# A nanobody against an Mnd1 HTH domain-containing protein

The target is an Mnd1 HTH domain-containing protein from Boreoeutheria.

Target sequence: MSKKKGLSAEEKRTRMMEIFFETKDVFQLKDLEKIAPKEKGITSMSVKEVLQSLVDDGMVDCERIGTSNYYWAFPSKALHTRKRKLEALESQLSEGSQKHASLQKSIEKAKIGRCETAKQIK

Starting nanobody, numbered sequentially along the chain: QVQLVESGGGLVQAGGSLKVSCAASGRTVSDYIMAWFRQAPGKEREFVSGIDRSGSTEYADSVKGRFTISRDNTKNTVSLQMDSLKPEDTAVYYCAASEFNIKRLFIMPLYQYWGQGTQVTVSS

A model of the two together, with the target as the first chain:
């Protein structure tokens, strides 16, 4: 037990993201369970939990290809997607008053959709 | 930001050959993994062939032995030589690029940059 001497949850997440950004590679969970302890000091027991939290927050993408799950991160993709969605809603709002209510509904639905996706079990 | 433009599509008889090319601008093709995907009417876009940064190539089973991907760093192009064409090869062919440095070139979500596509039609 090393709660006070171990990495914080926030530091583990930051170091996990470094693996993705530095390598620009695609990983399976078993790959990260070997790399993260060795390169970033994240205990192998923590890797699955940390990785899942990053997937839930949209910082890491996950897709099943064949029989295996693969993980990767586009540094600009997550930020870009949020920025483009906001710009599209802002453009619709500025284009007409009738779209005002529809944009508010779209914003609320987008928030609800993300929350439900984040709660969904793999 | 890299821009990709395909060329060389057209109409060809079954059994014939065609070469499509992808010209890159803004960035050097050797800094990317590059791939060709295709989409036939009513079907999902599918991997055809790719070339990684080291020059290693990968092919879909349906085109292996008939298609050859190549990269020309001096012309900043990637080309796909298509031989023994069949009607089922009819599709729009898309050039794609990714900054990822991976060996599994068929993983379509990793491709960040796409051309507009070039039509290849193979008549029977």
């Amino acid at each position: 037990m090393s709660k006070k001497k171990g990495l914080s949850a926030e530091e583990k997440r930051t170091r996990m993201m470094e693996i993705f950004f530095e390598t620009k590679d695609v990983f399976q969970l078993k790959d990260l369970e070997k790399i993260a302890p060795k390169e970033k000091g994240i205990t192998s027991m923590s890797v699955k939990e940390v990785l899942q939290s990053l997937v839930d927050d949209g910082m890491v993408d996950c897709e099943r290809i064949g029989t295996s799950n693969y993980y990767w991160a586009f540094p600009s993709k997550a930020l870009h997607t949020r920025k483009r969605k906001l710009e599209a809603l802002e453009s619709q709002l500025s284009e007409g008053s009738q779209k005002h209510a529809s944009l508010q509904k779209s914003i609320e639905k987008a928030k609800i959709g993300r929350c439900e996706t984040a709660k969904q079990i793999k | 930001q890299v821009q990709l433009v395909e060329s060389g599509g057209g109409l060809v008889q079954a059994g014939g050959s065609l070469k499509v090319s992808c010209a890159a601008s803004g960035r050097t093709v050797s800094d990317y993994i590059m791939a060709w995907f295709r989409q036939a009417p009513g079907k999902e876009r599918e991997f055809v062939s790719g070339i990684d940064r080291s020059g290693s190539t990968e092919y879909a089973d349906s085109v292996k032995g008939r298609f050859t991907i190549s990269r020309d760093n001096t012309k900043n192009t990637v080309s796909l030589q298509m031989d023994s064409l069949k009607p089922e090869d009819t599709a729009v062919y898309y050039c794609a690029a990714s900054e990822f440095n991976i060996k599994r070139l068929f993983i379509m979500p990793l491709y960040q940059y796409w051309g507009q596509g070039t039509q290849v039609t193979v008549s029977s």

Nothing here has been tested at the bench, so the structures and all changes in binding are computed predictions.

## The binder's CDR3 loop

The first mutant carries P109F in CDR3, and its predicted binding is about the same as the parent's. The swap replaces a rigid proline with a large aromatic side chain, but neither version settles on the target in a reliable way, so there are no contacts to compare. Pro109 stays.

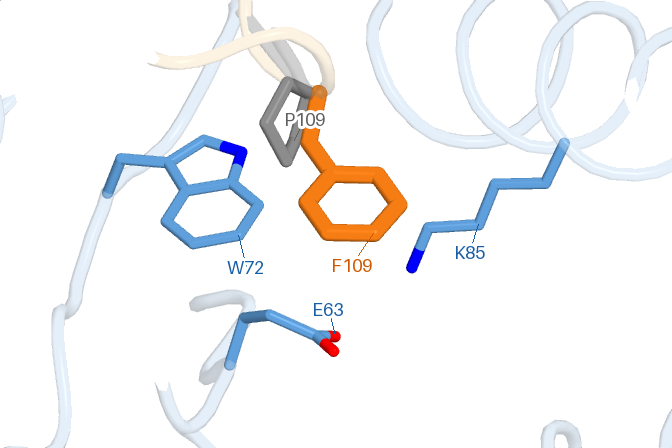
P109F near target Glu63, Trp72 and Lys85, with the old binder laid onto the new pose, the old side chain in gray, the new one in orange and target residues in blue. Dashes in these pictures mark polar contacts in a single prediction; a bond that most other predictions lack is treated as absent in the text.

One residue along, L110D is expected to reduce affinity. Trading a hydrophobic side chain for a carboxylate would be costly if this position had to be buried. With the placement of both binders uncertain, that is only a guess, and the parent keeps its leucine.

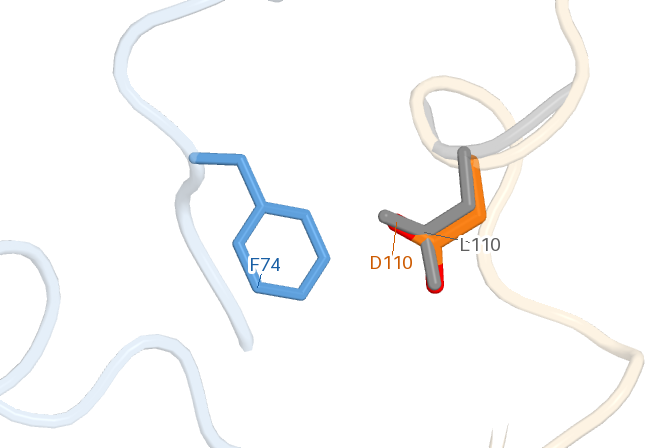
L110D near target Phe74, with the old binder laid onto the new pose.

With F100N, toward the other end of the loop, computed binding goes down. A broad aromatic ring gives way to a small polar amide. The model still offers no trustworthy docking, so the loss cannot be traced to a particular contact.

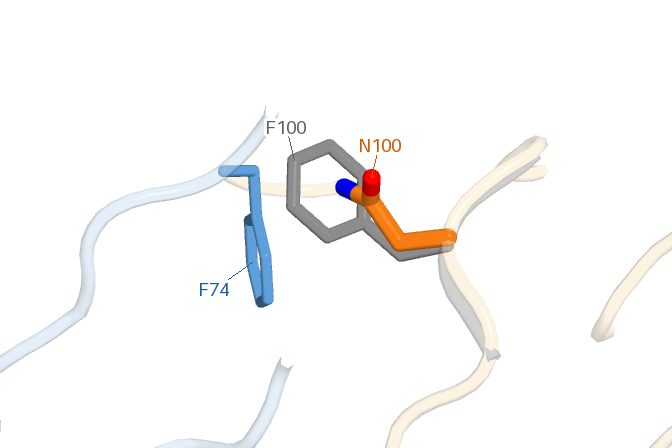
F100N near target Phe74, with the old binder laid onto the new pose.

The F100P mutant is also predicted to bind more weakly than the parent, and its position on the target is just as unresolved. Proline and asparagine have little in common, which suggests that the loss of the phenyl ring is what matters. Phe100 is retained.

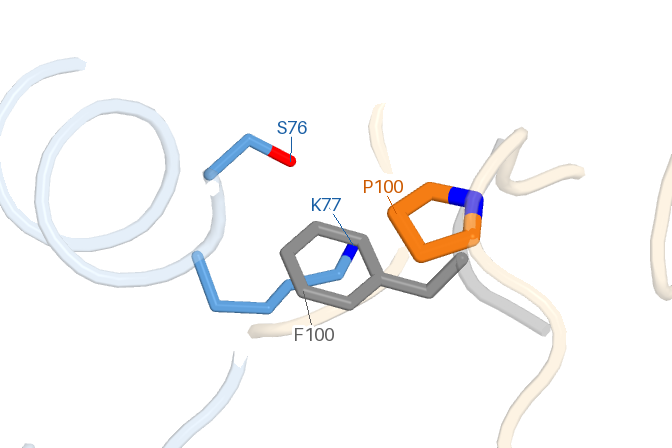
F100P near target Ser76 and Lys77, with the old binder laid onto the new pose.

## The target loop around Asp25

I102S is expected to enhance affinity greatly. Where the isoleucine version has no dependable pose, the mutant docks in a defined way, with Ser102 hydrogen-bonded to Asp25 in a loop of the target. A small hydroxyl is a natural partner for a carboxylate, whereas a branched hydrocarbon would shield the charge from water and offer nothing in return. This mutant becomes the parent.

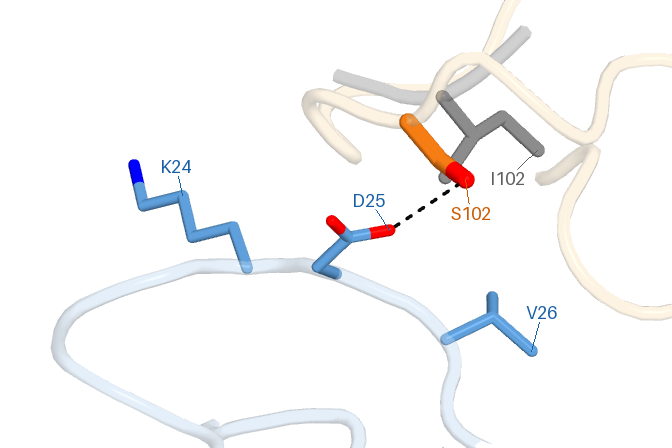
I102S beside target Lys24, Asp25 and Val26.

When that serine is exchanged in S102N, predicted binding is much weaker. Asn102 rests against target Asp25 and Val26 but does not reproduce the hydrogen bond, and the binder's Arg104 loses its own hydrogen bond to target Gln28. Polarity alone is evidently not enough. The longer amide probably cannot place its donor where the serine hydroxyl sits.

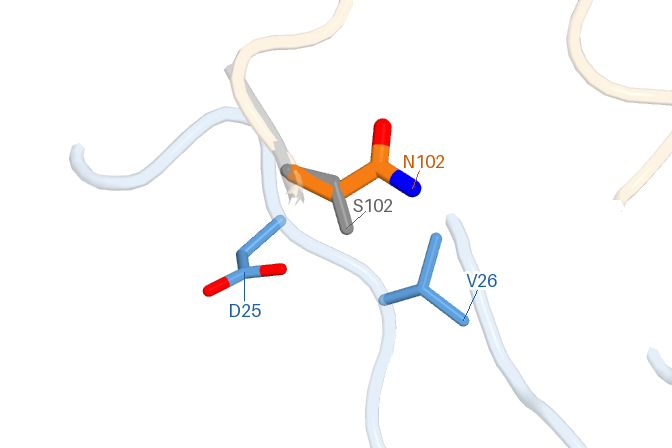
S102N beside target Asp25 and Val26.

The S102R mutant is expected to be a far weaker binder. Arginine might look like a good match for target Asp25, but the serine's hydrogen bond is gone and the complex no longer has a convincing arrangement. The likely reading is that this spot has too little room for a long side chain, whatever its charge. Ser102 stays in the parent.

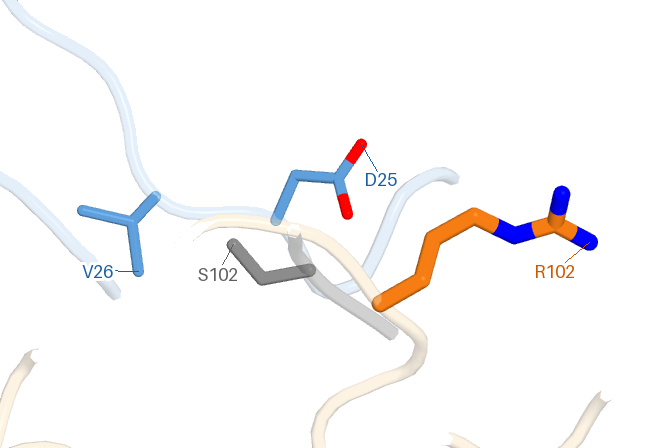
S102R beside target Asp25 and Val26.

## The face and edge of the target's sheet

Computed binding goes down sharply with I107K. In the parent, Ile107 lies on a hydrophobic patch formed by target Val26 and the strand residues Ile65, Tyr70 and Trp72. With lysine there, the model can no longer place the binder with confidence. Burying an ammonium group among those side chains would presumably cost its hydration without supplying a counter-charge, and the swap is dropped.

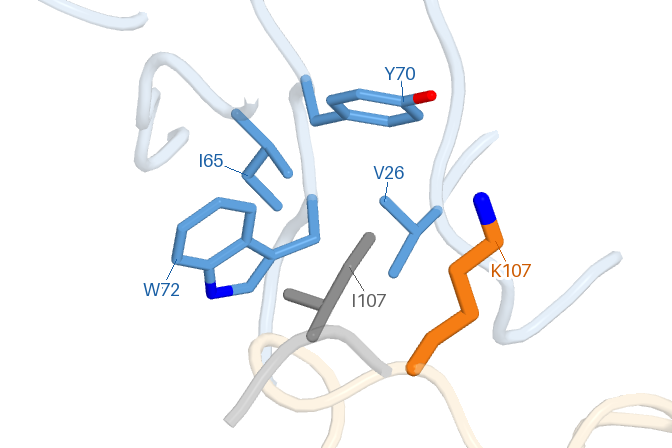
I107K at the patch of target Val26, Ile65, Tyr70 and Trp72.

The P109R mutant is predicted to bind more tightly. Pro109 touches only target Trp72. Arginine keeps that contact and reaches on to form salt bridges with Asp61 and Glu63, on a neighboring strand, while the binder's Arg104 picks up packing against target Val26.

Arginine suits this spot because its long stem can lie along an aromatic ring while its charged tip meets the carboxylates. Phenylalanine, which made no difference here earlier, has no such charge, although it was tried in a binder that had no settled pose. Arg109 joins Ser102 in the parent.

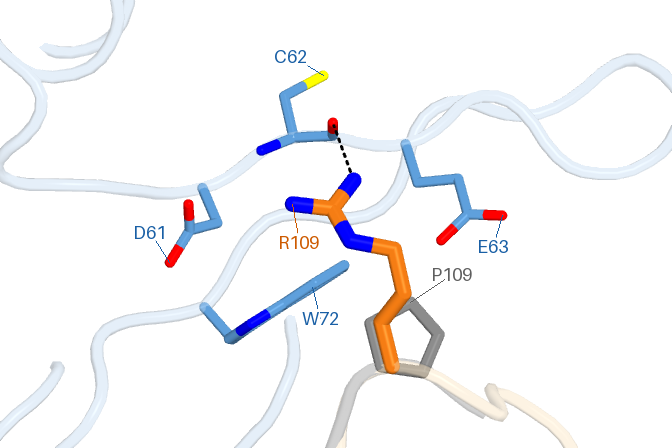
P109R beside target Asp61, Cys62, Glu63 and Trp72.

## Around target Lys24 and the start of CDR3

N101R is expected to reduce affinity. Asn101 makes a main-chain hydrogen bond with the backbone of target Lys24. Arginine preserves it and adds packing against that lysine, but in doing so brings two positive charges together. The binder's Arg109 also ends up near another like charge, target Lys77.

Next door, Ser102 loses both its hydrogen bond and its packing with target Asp25 and touches Val26 instead, while Arg104 comes off Val26. Repulsion may contribute, but so may the displaced serine, and the parent keeps Asn101.

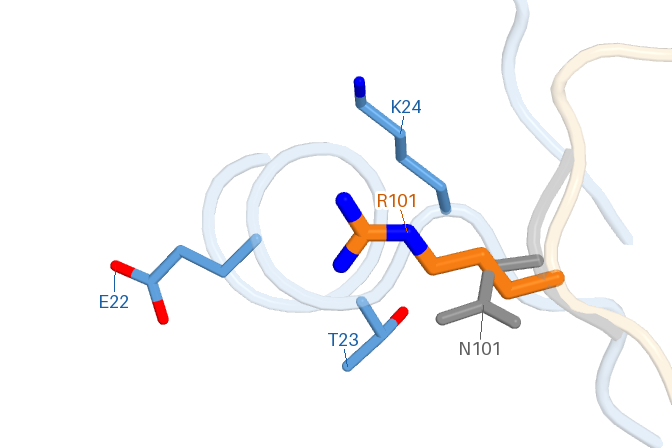
N101R beside target Glu22, Thr23 and Lys24.

With S98A, predicted binding is stronger. Neither serine nor alanine makes a persistent contact with the target, so the contacts do not explain the gain. Removing a hydroxyl at the base of CDR3 may help the loop adopt its bound shape, though that is conjecture. Ala98 is carried forward with Ser102 and Arg109.

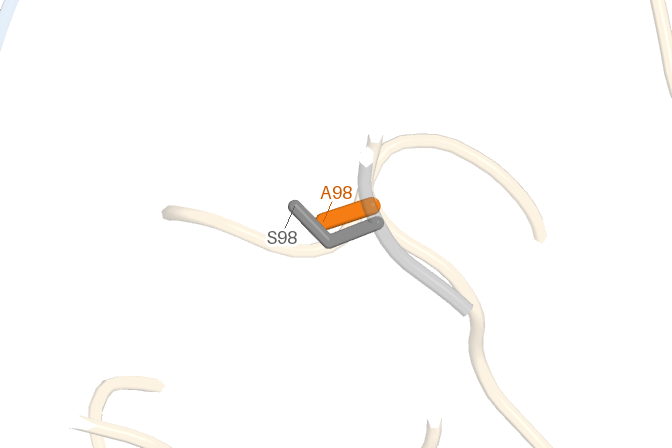
S98A, with no target residue close enough to be drawn.

Against this new parent, the N101T mutant is expected to be a weaker binder. Locally it looks attractive: threonine keeps the main-chain bond to target Lys24 and adds hydrogen bonds to the backbone of Thr23 and Lys24. However, Ser102 again loses its hydrogen bond and packing with target Asp25. Since threonine is uncharged, the disturbed serine is a better common explanation for the losses at 101 than repulsion is.

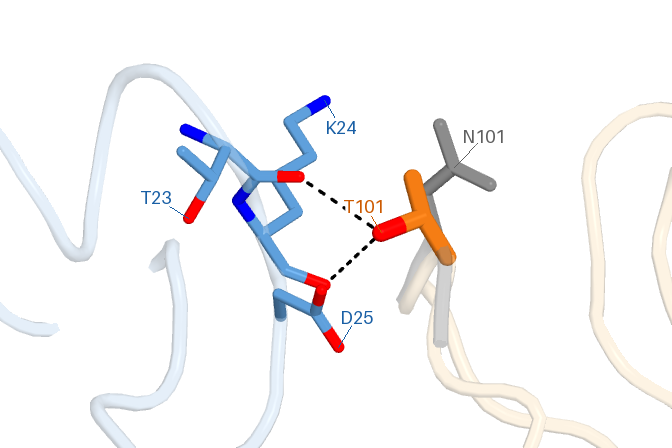
N101T beside target Thr23, Lys24 and Asp25.

F100N, now made in a parent with a defined pose, is predicted to bind far more weakly. Phe100 nestles among target Lys24, Trp72, Ala73, Phe74 and Pro75, bridging the Lys24 loop and the stretch that follows the Trp72 strand. Asparagine holds on to Phe74 alone, and Ser102 parts from target Asp25, hydrogen bond included. The ring seems both to bury nonpolar surface and to steady the residues that follow it, which would fit the earlier results with asparagine and proline.

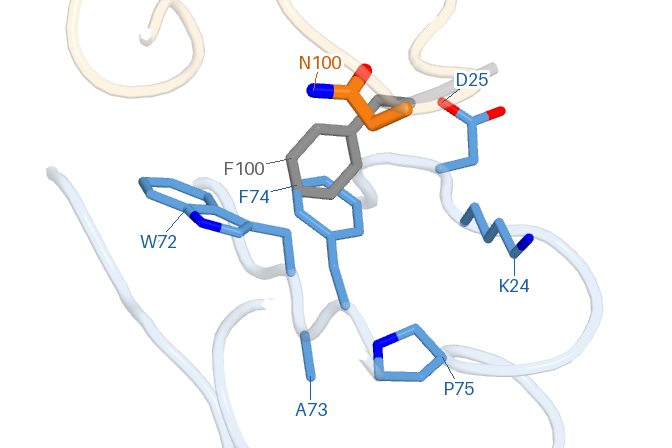
F100N among target Lys24, Asp25, Trp72, Ala73, Phe74 and Pro75.

S102V makes computed binding go down steeply. Valine packs against target Asp25 and Val26, but it has no hydroxyl to donate to the carboxylate. Elsewhere, the binder's Arg104 loses contact with Val26, and its Arg53 comes close to the like charge of target Lys24. Taken with isoleucine, asparagine and arginine, this suggests that position 102 needs both small size and a well-placed hydrogen-bond donor.

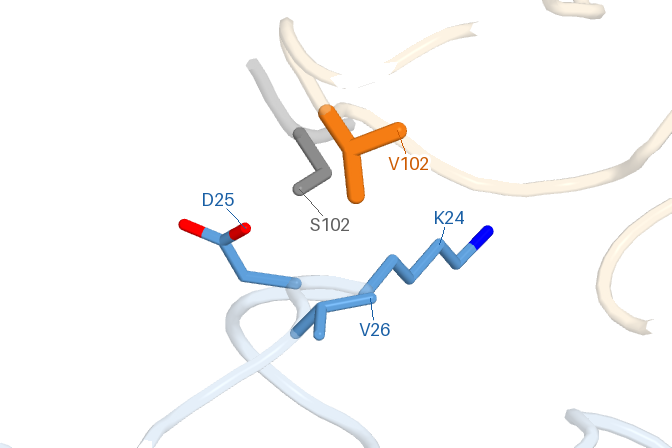
S102V beside target Lys24, Asp25 and Val26.

For N101Y, predicted binding is weaker than the parent's. Tyrosine retains the backbone hydrogen bond and packs against target Lys24, while Ser102 keeps its hydrogen bond to target Asp25 but no longer packs against it. Every replacement at 101 thus adds a local contact and loosens the neighboring serine to some degree. Asparagine may be preferred because it leaves that part of the loop undisturbed, and it remains in place.

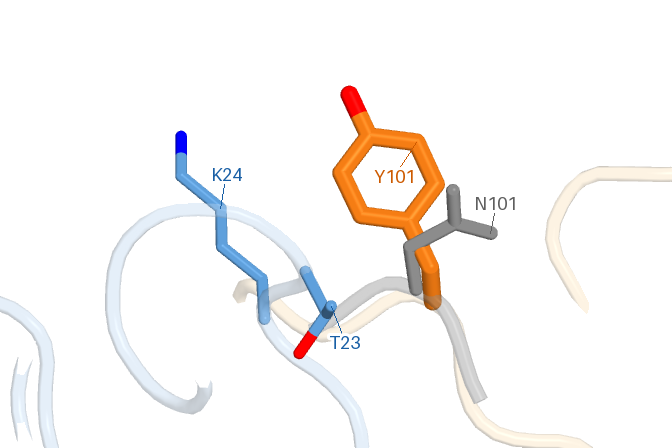
N101Y beside target Thr23 and Lys24.

## The patch of target Ile65, Tyr70 and Trp72

I107W is expected to reduce affinity severely. The parent's Ile107 sits against target Ile65, Tyr70 and Trp72, and with tryptophan in its place no reliable complex emerges. An indole is chemically compatible with these neighbors, so its bulk is the more probable problem.

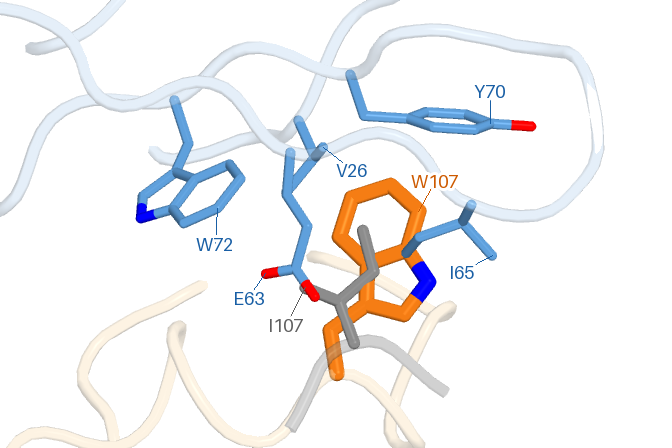
I107W beside target Val26, Glu63, Ile65, Tyr70 and Trp72.

The I107F mutant is expected to be a much weaker binder as well. Phenylalanine keeps the contacts with target Ile65, Tyr70 and Trp72 and also reaches Val26. But the binder's Phe100 loses its packing on target Trp72 and Ala73, and Ser102 loses its packing on Asp25. The ring appears to fit only by pushing the rest of CDR3 out of position. Along with the lysine and tryptophan results, this points to a site that favors a compact aliphatic side chain, and Ile107 stays.

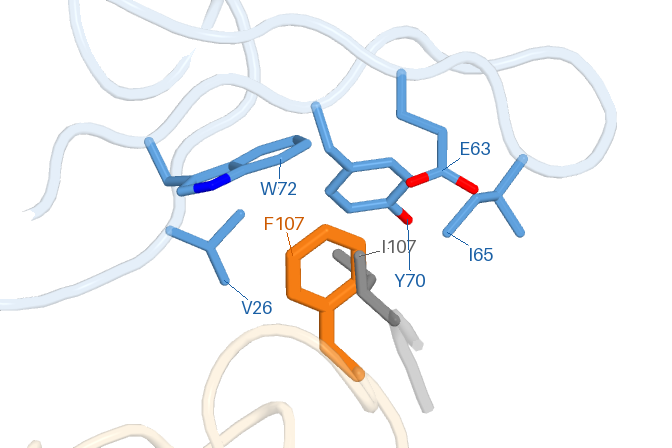
I107F beside target Val26, Glu63, Ile65, Tyr70 and Trp72.

## What this target wants from a binder

The best design is S98A/I102S/P109R. It is predicted to bind far more tightly than the starting nanobody, and its modelled interface is a confident one.

Final sequence: QVQLVESGGGLVQAGGSLKVSCAASGRTVSDYIMAWFRQAPGKEREFVSGIDRSGSTEYADSVKGRFTISRDNTKNTVSLQMDSLKPEDTAVYYCAAAEFNSKRLFIMRLYQYWGQGTQVTVSS

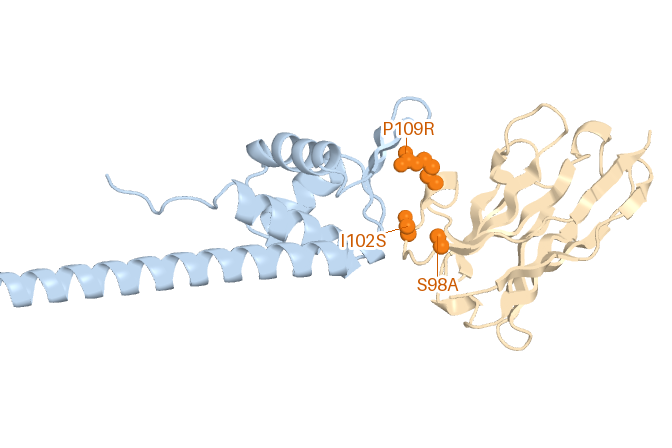
The whole final complex, with the target in pale blue, the binder in pale orange and the side chains changed by S98A/I102S/P109R as orange spheres.

The predictions favor a CDR3 that covers the hydrophobic surface around target Trp72 and meets the acidic residues at its margins. For the nonpolar center, they favor an aromatic ring at binder position 100, against target Lys24 and Trp72 through Pro75, and isoleucine at 107, against Ile65, Tyr70 and Trp72. The binder's Leu110 packs against target Val26 and Trp72, which may be why aspartate fared poorly there. Its Phe106 on target Ile65 and Tyr70, and its Gln112 on Phe74, extend the footprint, though neither was varied.

At the margins, the favored residues are serine at 102, hydrogen-bonded to target Asp25, and arginine at 109, which pairs with Asp61 and Glu63, hydrogen-bonds to the backbone of Cys62 and lies along Trp72. The binder's Arg104, also never varied, forms a salt bridge with target Asp31. Asparagine is preferred at 101, where the main chain bonds to target Lys24, and alanine at 98, away from the target.

The predictions argue against losing the ring at 100, larger side chains at 102, charge or aromatic bulk at 107, and an acid at 110. They also warn against judging a swap by its own contacts, since at 101 and 107 added contacts come with a looser fit between Ser102 and target Asp25 and with weaker computed binding.